The target is Redox-active disulfide protein 2 from a Heimdallarchaeota archaeon.

Target sequence: MIKEIEVFGPGCAKCKALKKSAEEAVEKLGWTHVKILYNTDMADVIQRGISATPALAVDGKVVLSGRYLPVNKLVALLQESE

Starting nanobody, numbered sequentially along its chain: QVQLQESGGGLVQAGGSLRLSCAASGNTDGLHFMGWYRQAPGKEREFVAAIDSGGTAYYADSVKGRFTISRDNAKNTVYLQMNSLKPEDTAVYYCASFVGGYWGQGTQVTVSS

The two are predicted to dock like this:
Amino acid sequence: MIKEIEVFGPGCAKCKALKKSAEEAVEKLGWTHVKILYNTDMADVIQRGISATPALAVDGKVVLSGRYLPVNKLVALLQESE
Amino acid sequence: QVQLQESGGGLVQAGGSLRLSCAASGNTDGLHFMGWYRQAPGKEREFVAAIDSGGTAYYADSVKGRFTISRDNAKNTVYLQMNSLKPEDTAVYYCASFVGGYWGQGTQVTVSS
Repeated sequence: MIKEIEVFGPGCAKCKALKKSAEEAVEKLGWTHVKILYNTDMADVIQRGISATPALAVDGKVVLSGRYLPVNKLVALLQESE
Repeated sequence: QVQLQESGGGLVQAGGSLRLSCAASGNTDGLHFMGWYRQAPGKEREFVAAIDSGGTAYYADSVKGRFTISRDNAKNTVYLQMNSLKPEDTAVYYCASFVGGYWGQGTQVTVSS
């Protein structure tokens, strides 16, 4: 069971859009237990080996980097990560 | 789309200095976080330094105290001042824009002993 989604980026427009898509995707799935984090600490981003943002991790595992996904595609990605 | 162009590479003796530049053009509204990676022959590409739009700098441990990253937002240009160069700094240096995952073509830095 997924417990945490983390969105990474320095606060750019695409980074905020991915965070919004993650919030909407979790809402569509009815996953009221999932915590969504927005990590703008670029030292942590670099240390995790992330070189392209926006990025998204599910329970600590990066599954998307360097791009934004619309809500419906993100729902599919999250269901595959379950 | 962002185009990144590096300059300033070359041959330098150990202990010397070199300054790299990276000019960004195209759709530059996403240039919040830029930096430098390098790749030596037979090695994986590794992080060197990065700087955010507010000027906060980040460095790999191997270059701290020797390299300084800076930016000129009016010129959309990032600089890497490399001092006290060592032969192990020999590599192709790549400019990177983290937002969107863009890379330059690379510039060769060779440090002779």

Every structure and outcome here is a computed prediction, and none has been checked by experiment.

## Variant 1: H32Y

In the model, H32Y makes the binder stickier toward the target. The binder's H32, in CDR1, rests against the target's P10 and C12, while the tyrosine touches only P10. Its larger aromatic ring may suit the proline better, although the contacts alone don't explain the gain. We carry H32Y forward in the current lead.

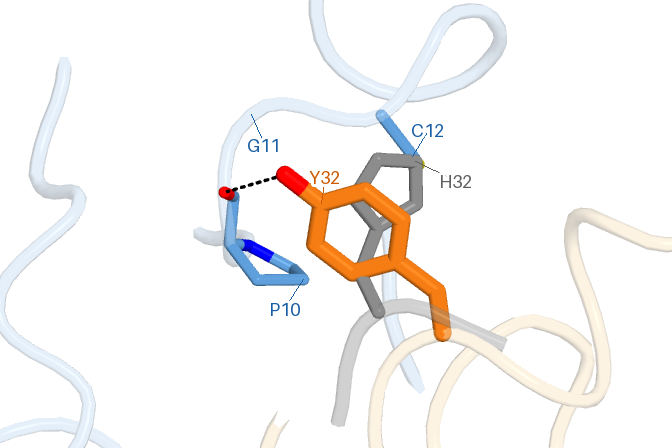
Here is H32Y beside target residues P10, G11 and C12, with the old side chain in gray, the new one in orange and the target's residues in blue. Each close-up shows one of several predicted models, with close polar atoms joined by dashes; the text counts only contacts that most of the models share.

## Variant 2: F98L

It would seem that F98L leaves predicted affinity far lower. In CDR3, F98 lies against the target's I46 and S51, and its backbone hydrogen-bonds to the backbone of target T53. With leucine, the binder has no reliable placement. Leucine is hydrophobic too, so the size or flat shape of the ring probably matters.

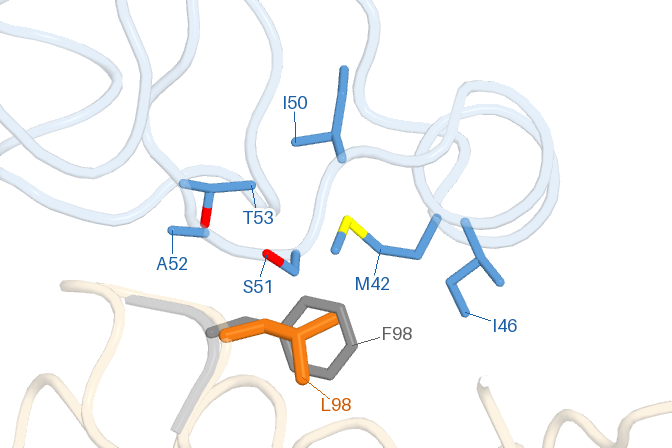
F98L is shown among target residues M42, I46, S51 and T53.

## Variant 3: V99E

Now, when it comes to V99E, modelled binding gets worse. This CDR3 valine nestles against the target's P10 and C12, whereas glutamate only grazes those two and T53. A likely reading is that a flexible, charged side chain is a poor partner for this small, largely nonpolar patch.

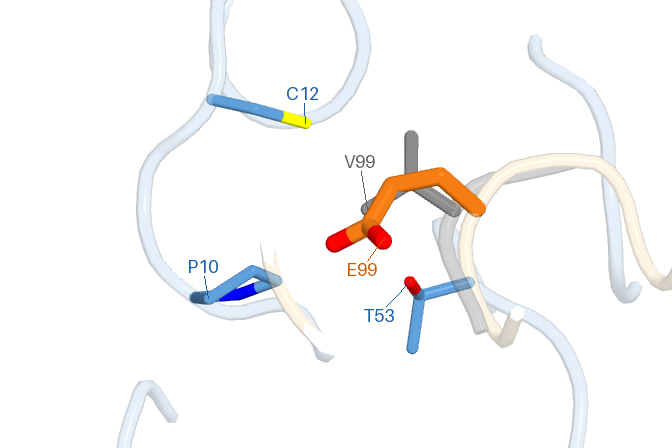
V99E appears with target residues P10, C12 and T53.

## Variant 4: S97I and G100N

For S97I with G100N, the computed change in binding is a large decrease. Both sit in CDR3, where S97 brushes the target's S51 and G100 shares a backbone hydrogen bond with target T53. The variant finds no dependable binding position. Added bulk might disturb that close backbone approach, but we can't blame either mutation alone.

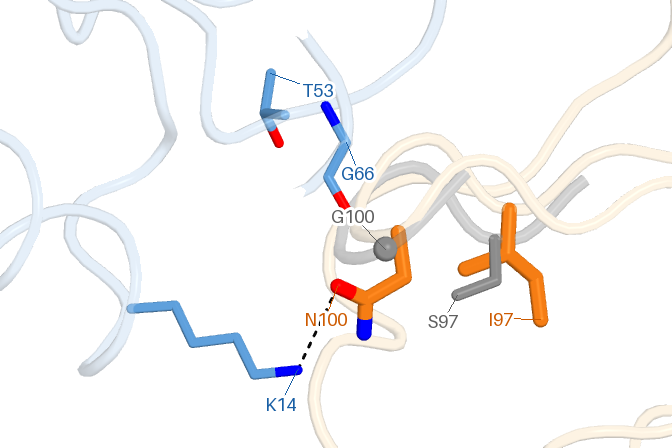
We see S97I and G100N with target residues K14, T53 and G66.

## Variant 5: V99Y

The V99Y variant is predicted to be much less able to bind. Valine fits against the target's P10 and C12, but with tyrosine the model cannot place the binder with any certainty. The big ring may simply need more room than this spot offers.

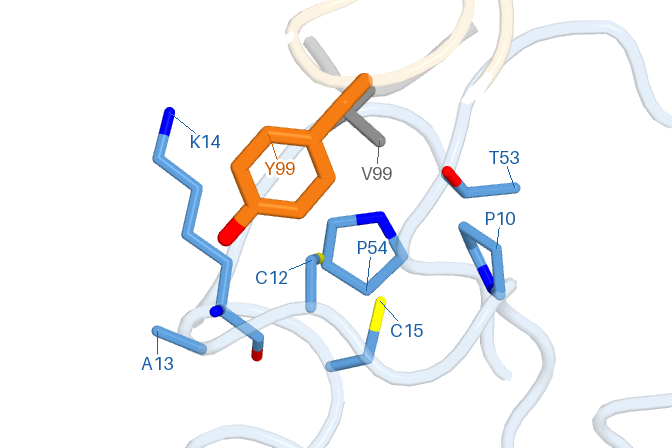
V99Y is laid onto the current lead's pose, near target residues P10, C12, K14 and T53.

## Variant 6: F98H and G101P

When F98H and G101P are applied, binding is expected to weaken sharply. In the current lead, F98 meets the target's I46, S51 and T53, and G101 skims target S51 and A52. No convincing complex emerges for the variant. Histidine makes the ring more polar and proline restricts the CDR3 backbone, so either could be responsible.

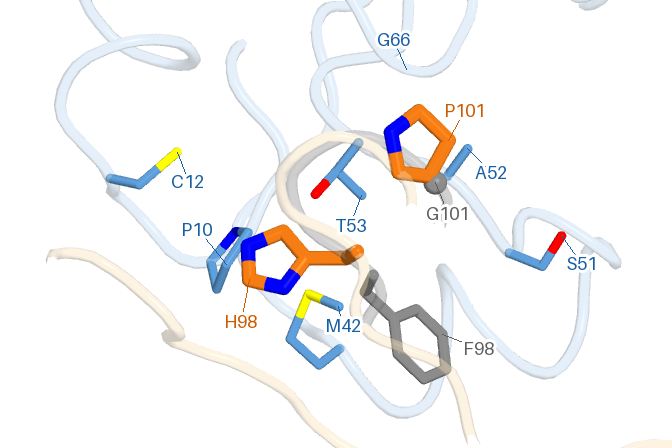
F98H and G101P are overlaid on the current lead's pose, with target residues including M42, S51, A52 and T53.

## Variant 7: S97D and G100Y

Together, S97D and G100Y render the modelled binder far less sticky. We start from S97 lightly touching target S51 and G100 bonded to the backbone of target T53, and we end with no trustworthy arrangement. Burying a charge could be costly, as could replacing glycine with a large ring, and this pair doesn't separate the two.

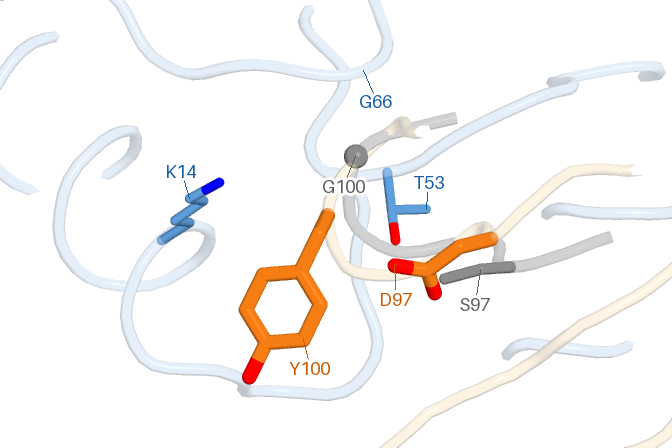
S97D and G100Y are drawn with target residues K14, T53 and G66.

## Variant 8: Y32P and G101Q

It appears that Y32P with G101Q leaves predicted affinity much lower. Proline removes the CDR1 ring that rests on target P10, and glutamine adds a side chain where CDR3 passes target S51 and A52. The binder's position becomes uncertain, and either mutation might account for that.

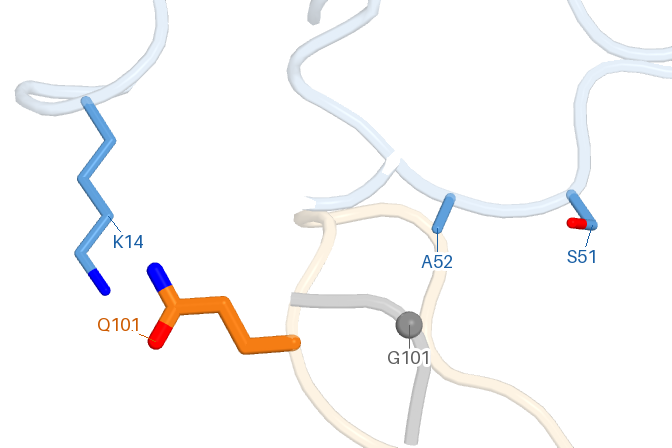
This view shows G101Q with target residues K14, S51 and A52.

## Variant 9: A50Y

As for A50Y, computed binding gets far worse. The binder's A50, in CDR2, makes only glancing contact with the target's I46, and the tyrosine variant has no settled pose. Binder residues F33, F47, Y58 and F98 already surround that isoleucine, so another ring probably overcrowds it.

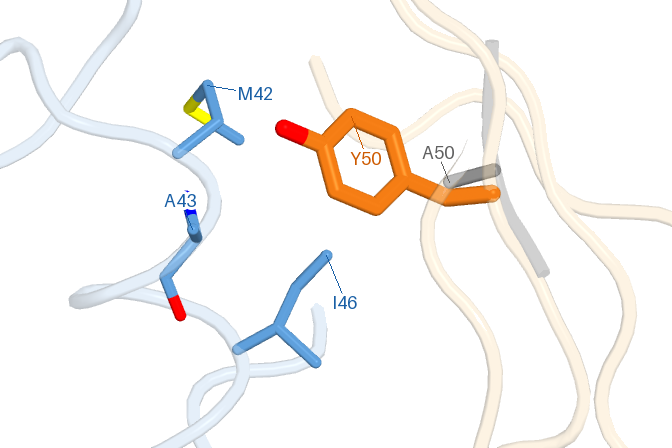
A50Y is shown beside target residues M42, A43 and I46.

## Variant 10: V99I

The prediction for V99I is a steep drop in binding. Isoleucine is just one carbon larger than the valine lying on target P10 and C12, yet the model no longer docks the binder reliably. Taken with glutamate and tyrosine, this suggests a tight size limit at position 99, even for a hydrophobic side chain.

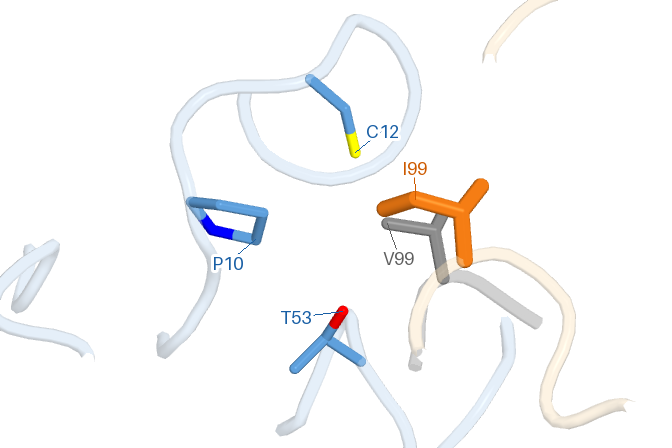
V99I is superimposed on the current lead's pose, next to target residues P10, C12 and T53.

## Variant 11: F33H

The F33H mutation is expected to leave the binder far less able to hold the target. In the current lead, F33 of CDR1 touches the target's P10, M42 and I46. Histidine keeps P10 and M42 but loses I46, while the binder's F98 picks up contact with M42. A polar ring may be unwelcome among these nonpolar neighbors.

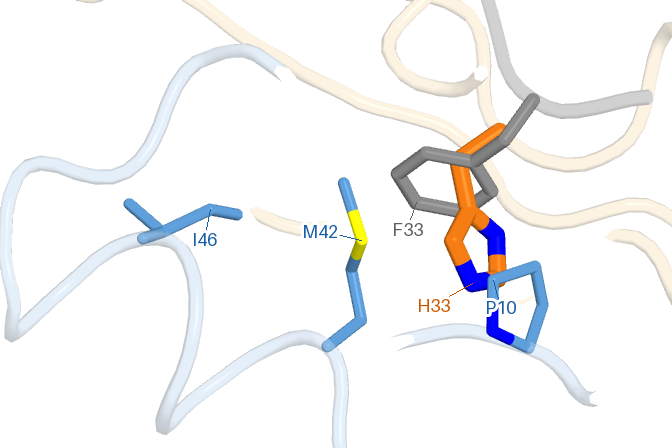
F33H appears with target residues P10, M42 and I46.

## Variant 12: F33I

With F33I in place, the modelled grip on the target weakens greatly. Where phenylalanine spans target P10, M42 and I46, isoleucine gives no clear binding mode. So being hydrophobic is apparently not enough at this position.

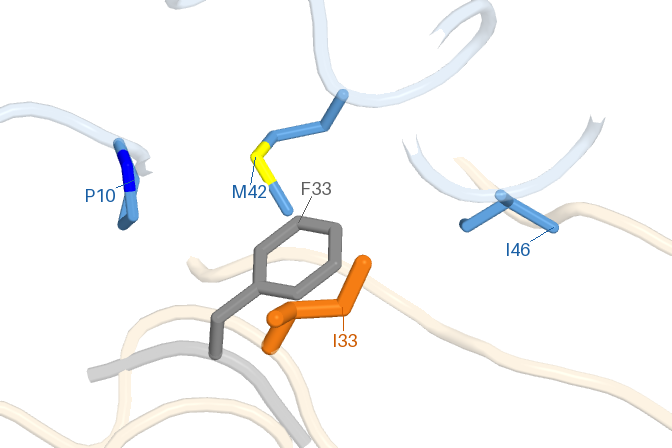
We see F33I alongside target residues P10, M42 and I46.

## Variant 13: F33A

By prediction, F33A makes the binder much less sticky. Alanine cuts the ring back to a methyl group, and the complex becomes too uncertain to read. Presumably so short a side chain cannot cover the surface formed by the target's P10, M42 and I46.

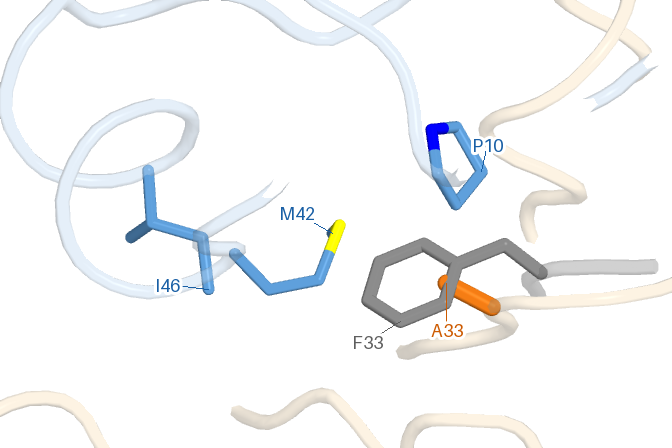
F33A is drawn with target residues P10, M42 and I46.

## Variant 14: D29F and Y58S

D29F and Y58S together seem to leave computed affinity far lower. D29, in CDR1, hardly reaches the target's K14, whereas Y58, in CDR2, lies across the target's helical residues M42, A43 and I46. The variant cannot be placed reliably. Losing the tyrosine's broad contact is a plausible cause, though neither mutation is tried alone.

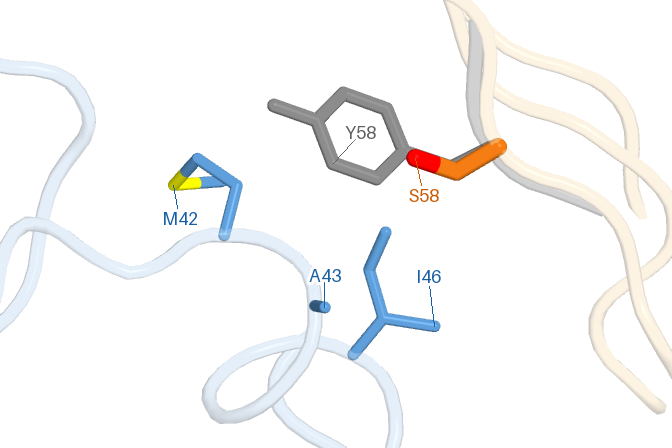
Y58S is laid onto the current lead's pose, facing target residues M42, A43 and I46.

## Variant 15: G101M

Turning to G101M, predicted binding gets much worse. This CDR3 glycine only skims the target's S51 and A52, yet methionine leaves the binder without a well-defined position. Because the mutation comes alone, we can infer that the loop probably relies on glycine's small size or backbone freedom here.

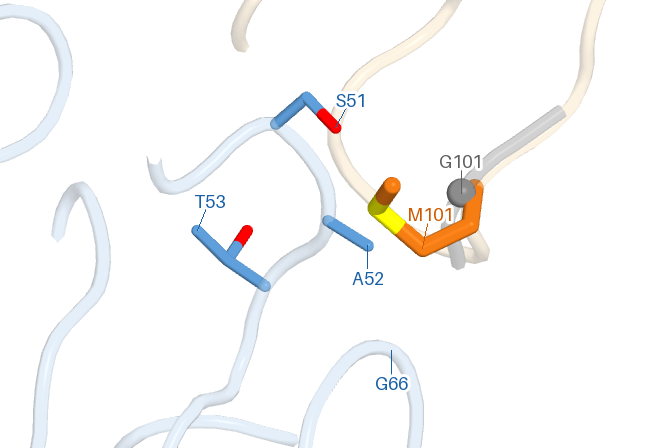
G101M is overlaid on the current lead's pose, with target residues S51, A52, T53 and G66.

## Variant 16: D29E and G30D

For D29E with G30D, the computed change in binding is an increase. In CDR1, position 29 gives up its faint contact with the target's K14, while position 30 goes from no lasting contact to a salt bridge with that lysine. The new charge pair is the likely explanation, but the mutations are not separated. Both join H32Y in the current lead.

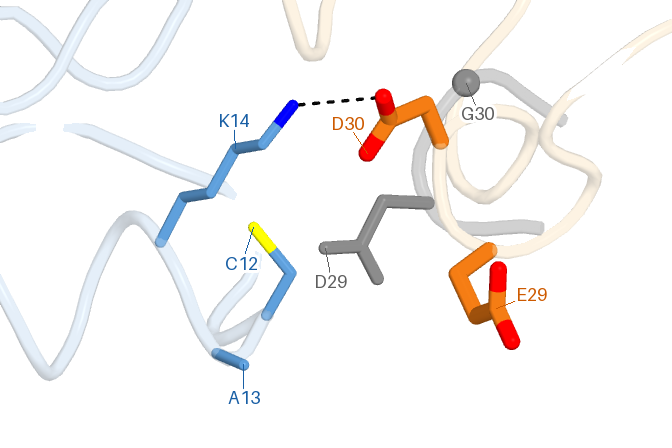
D29E and G30D are shown near target residues C12, A13 and K14.

## Variant 17: F33V

The F33V variant is predicted to bind about as well as the current lead. Valine keeps the target's P10 and M42 and lets go of I46, while the binder's F98 gains contact with M42. Histidine gives that same pattern and fares far worse, perhaps through its polarity. The contacts don't explain why valine is tolerated when isoleucine is not, and those earlier variants also lack D29E and G30D. We keep F33.

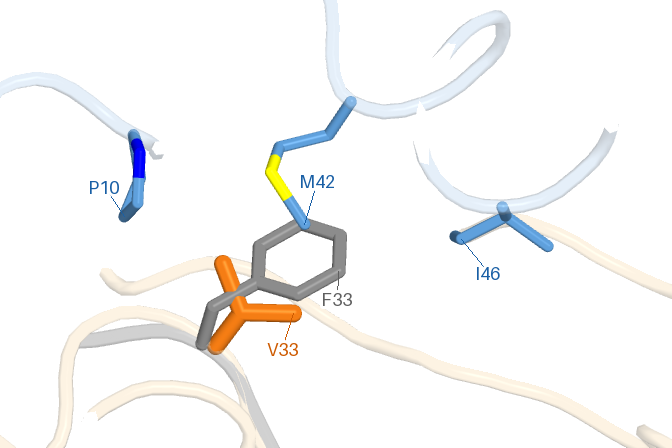
F33V appears beside target residues P10, M42 and I46.

## Variant 18: S53V

When S53V is applied, binding is expected to strengthen. This is the binder's position 53, in CDR2, and neither serine nor valine makes a persistent contact with the target. An indirect effect on the loop's shape is possible, but the contacts offer no explanation. S53V is carried forward.

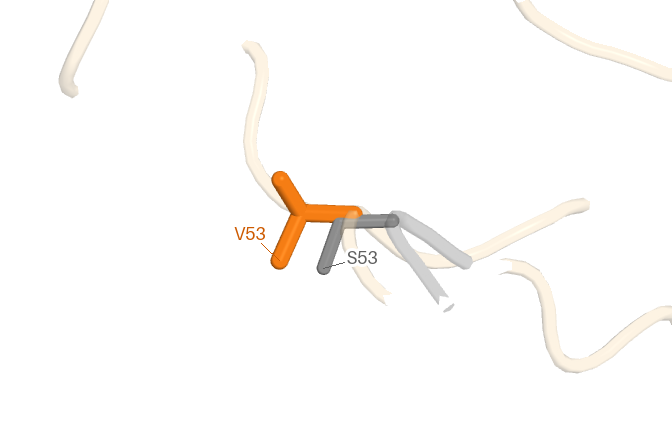
S53V is shown with no target residue close enough to be drawn.

## What this target wants

The best design overall carries D29E, G30D, H32Y and S53V. It is predicted to bind far better than the starting nanobody, and its interface is modelled with confidence.

Final sequence: QVQLQESGGGLVQAGGSLRLSCAASGNTEDLYFMGWYRQAPGKEREFVAAIDVGGTAYYADSVKGRFTISRDNAKNTVYLQMNSLKPEDTAVYYCASFVGGYWGQGTQVTVSS

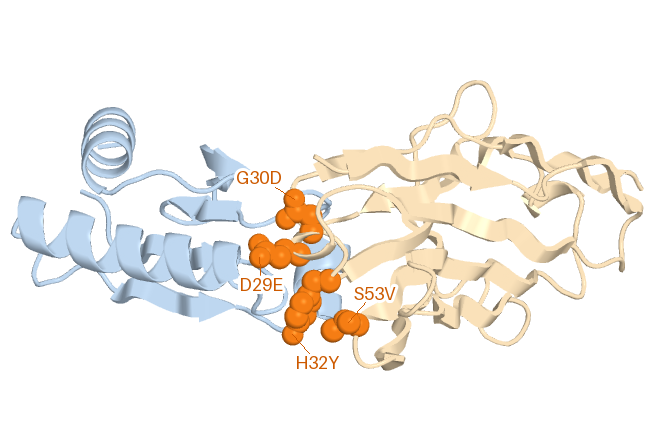
Here is the whole final complex, with the target in pale blue, the binder in pale orange and the side chains that differ from the start as orange spheres.

The predictions favor a cluster of aromatic side chains around the target's M42 and I46. The binder's F33, Y58 and F98 touch both, and its framework residue F47 adds to the cover on I46. Phenylalanine is preferred over leucine at 98. It is also the safest choice at 33, where valine is the only tolerated replacement among those tried. The binder's Y37 and W103 rest on target S51, although they, like F47, are never varied.

At the target's P10 and C12, the predictions favor tyrosine at binder position 32, which touches both in the final model, and a compact valine at 99. Next door, the backbones of binder F98 and G100 hydrogen-bond to target T53. Every mutation tried from 97 through 101 lowers predicted binding, alone or in a pair, so this stretch is best kept with its small serine and two glycines.

The room for improvement appears to lie around that core, with an acidic residue at binder position 30 facing target K14, tried only alongside E29, and a valine at binder position 53, whose benefit remains unexplained. What the predictions disfavor is extra bulk at binder positions 50, 99 and 101, and charged or polar replacements at 99 and 33, where the target presents a nonpolar surface.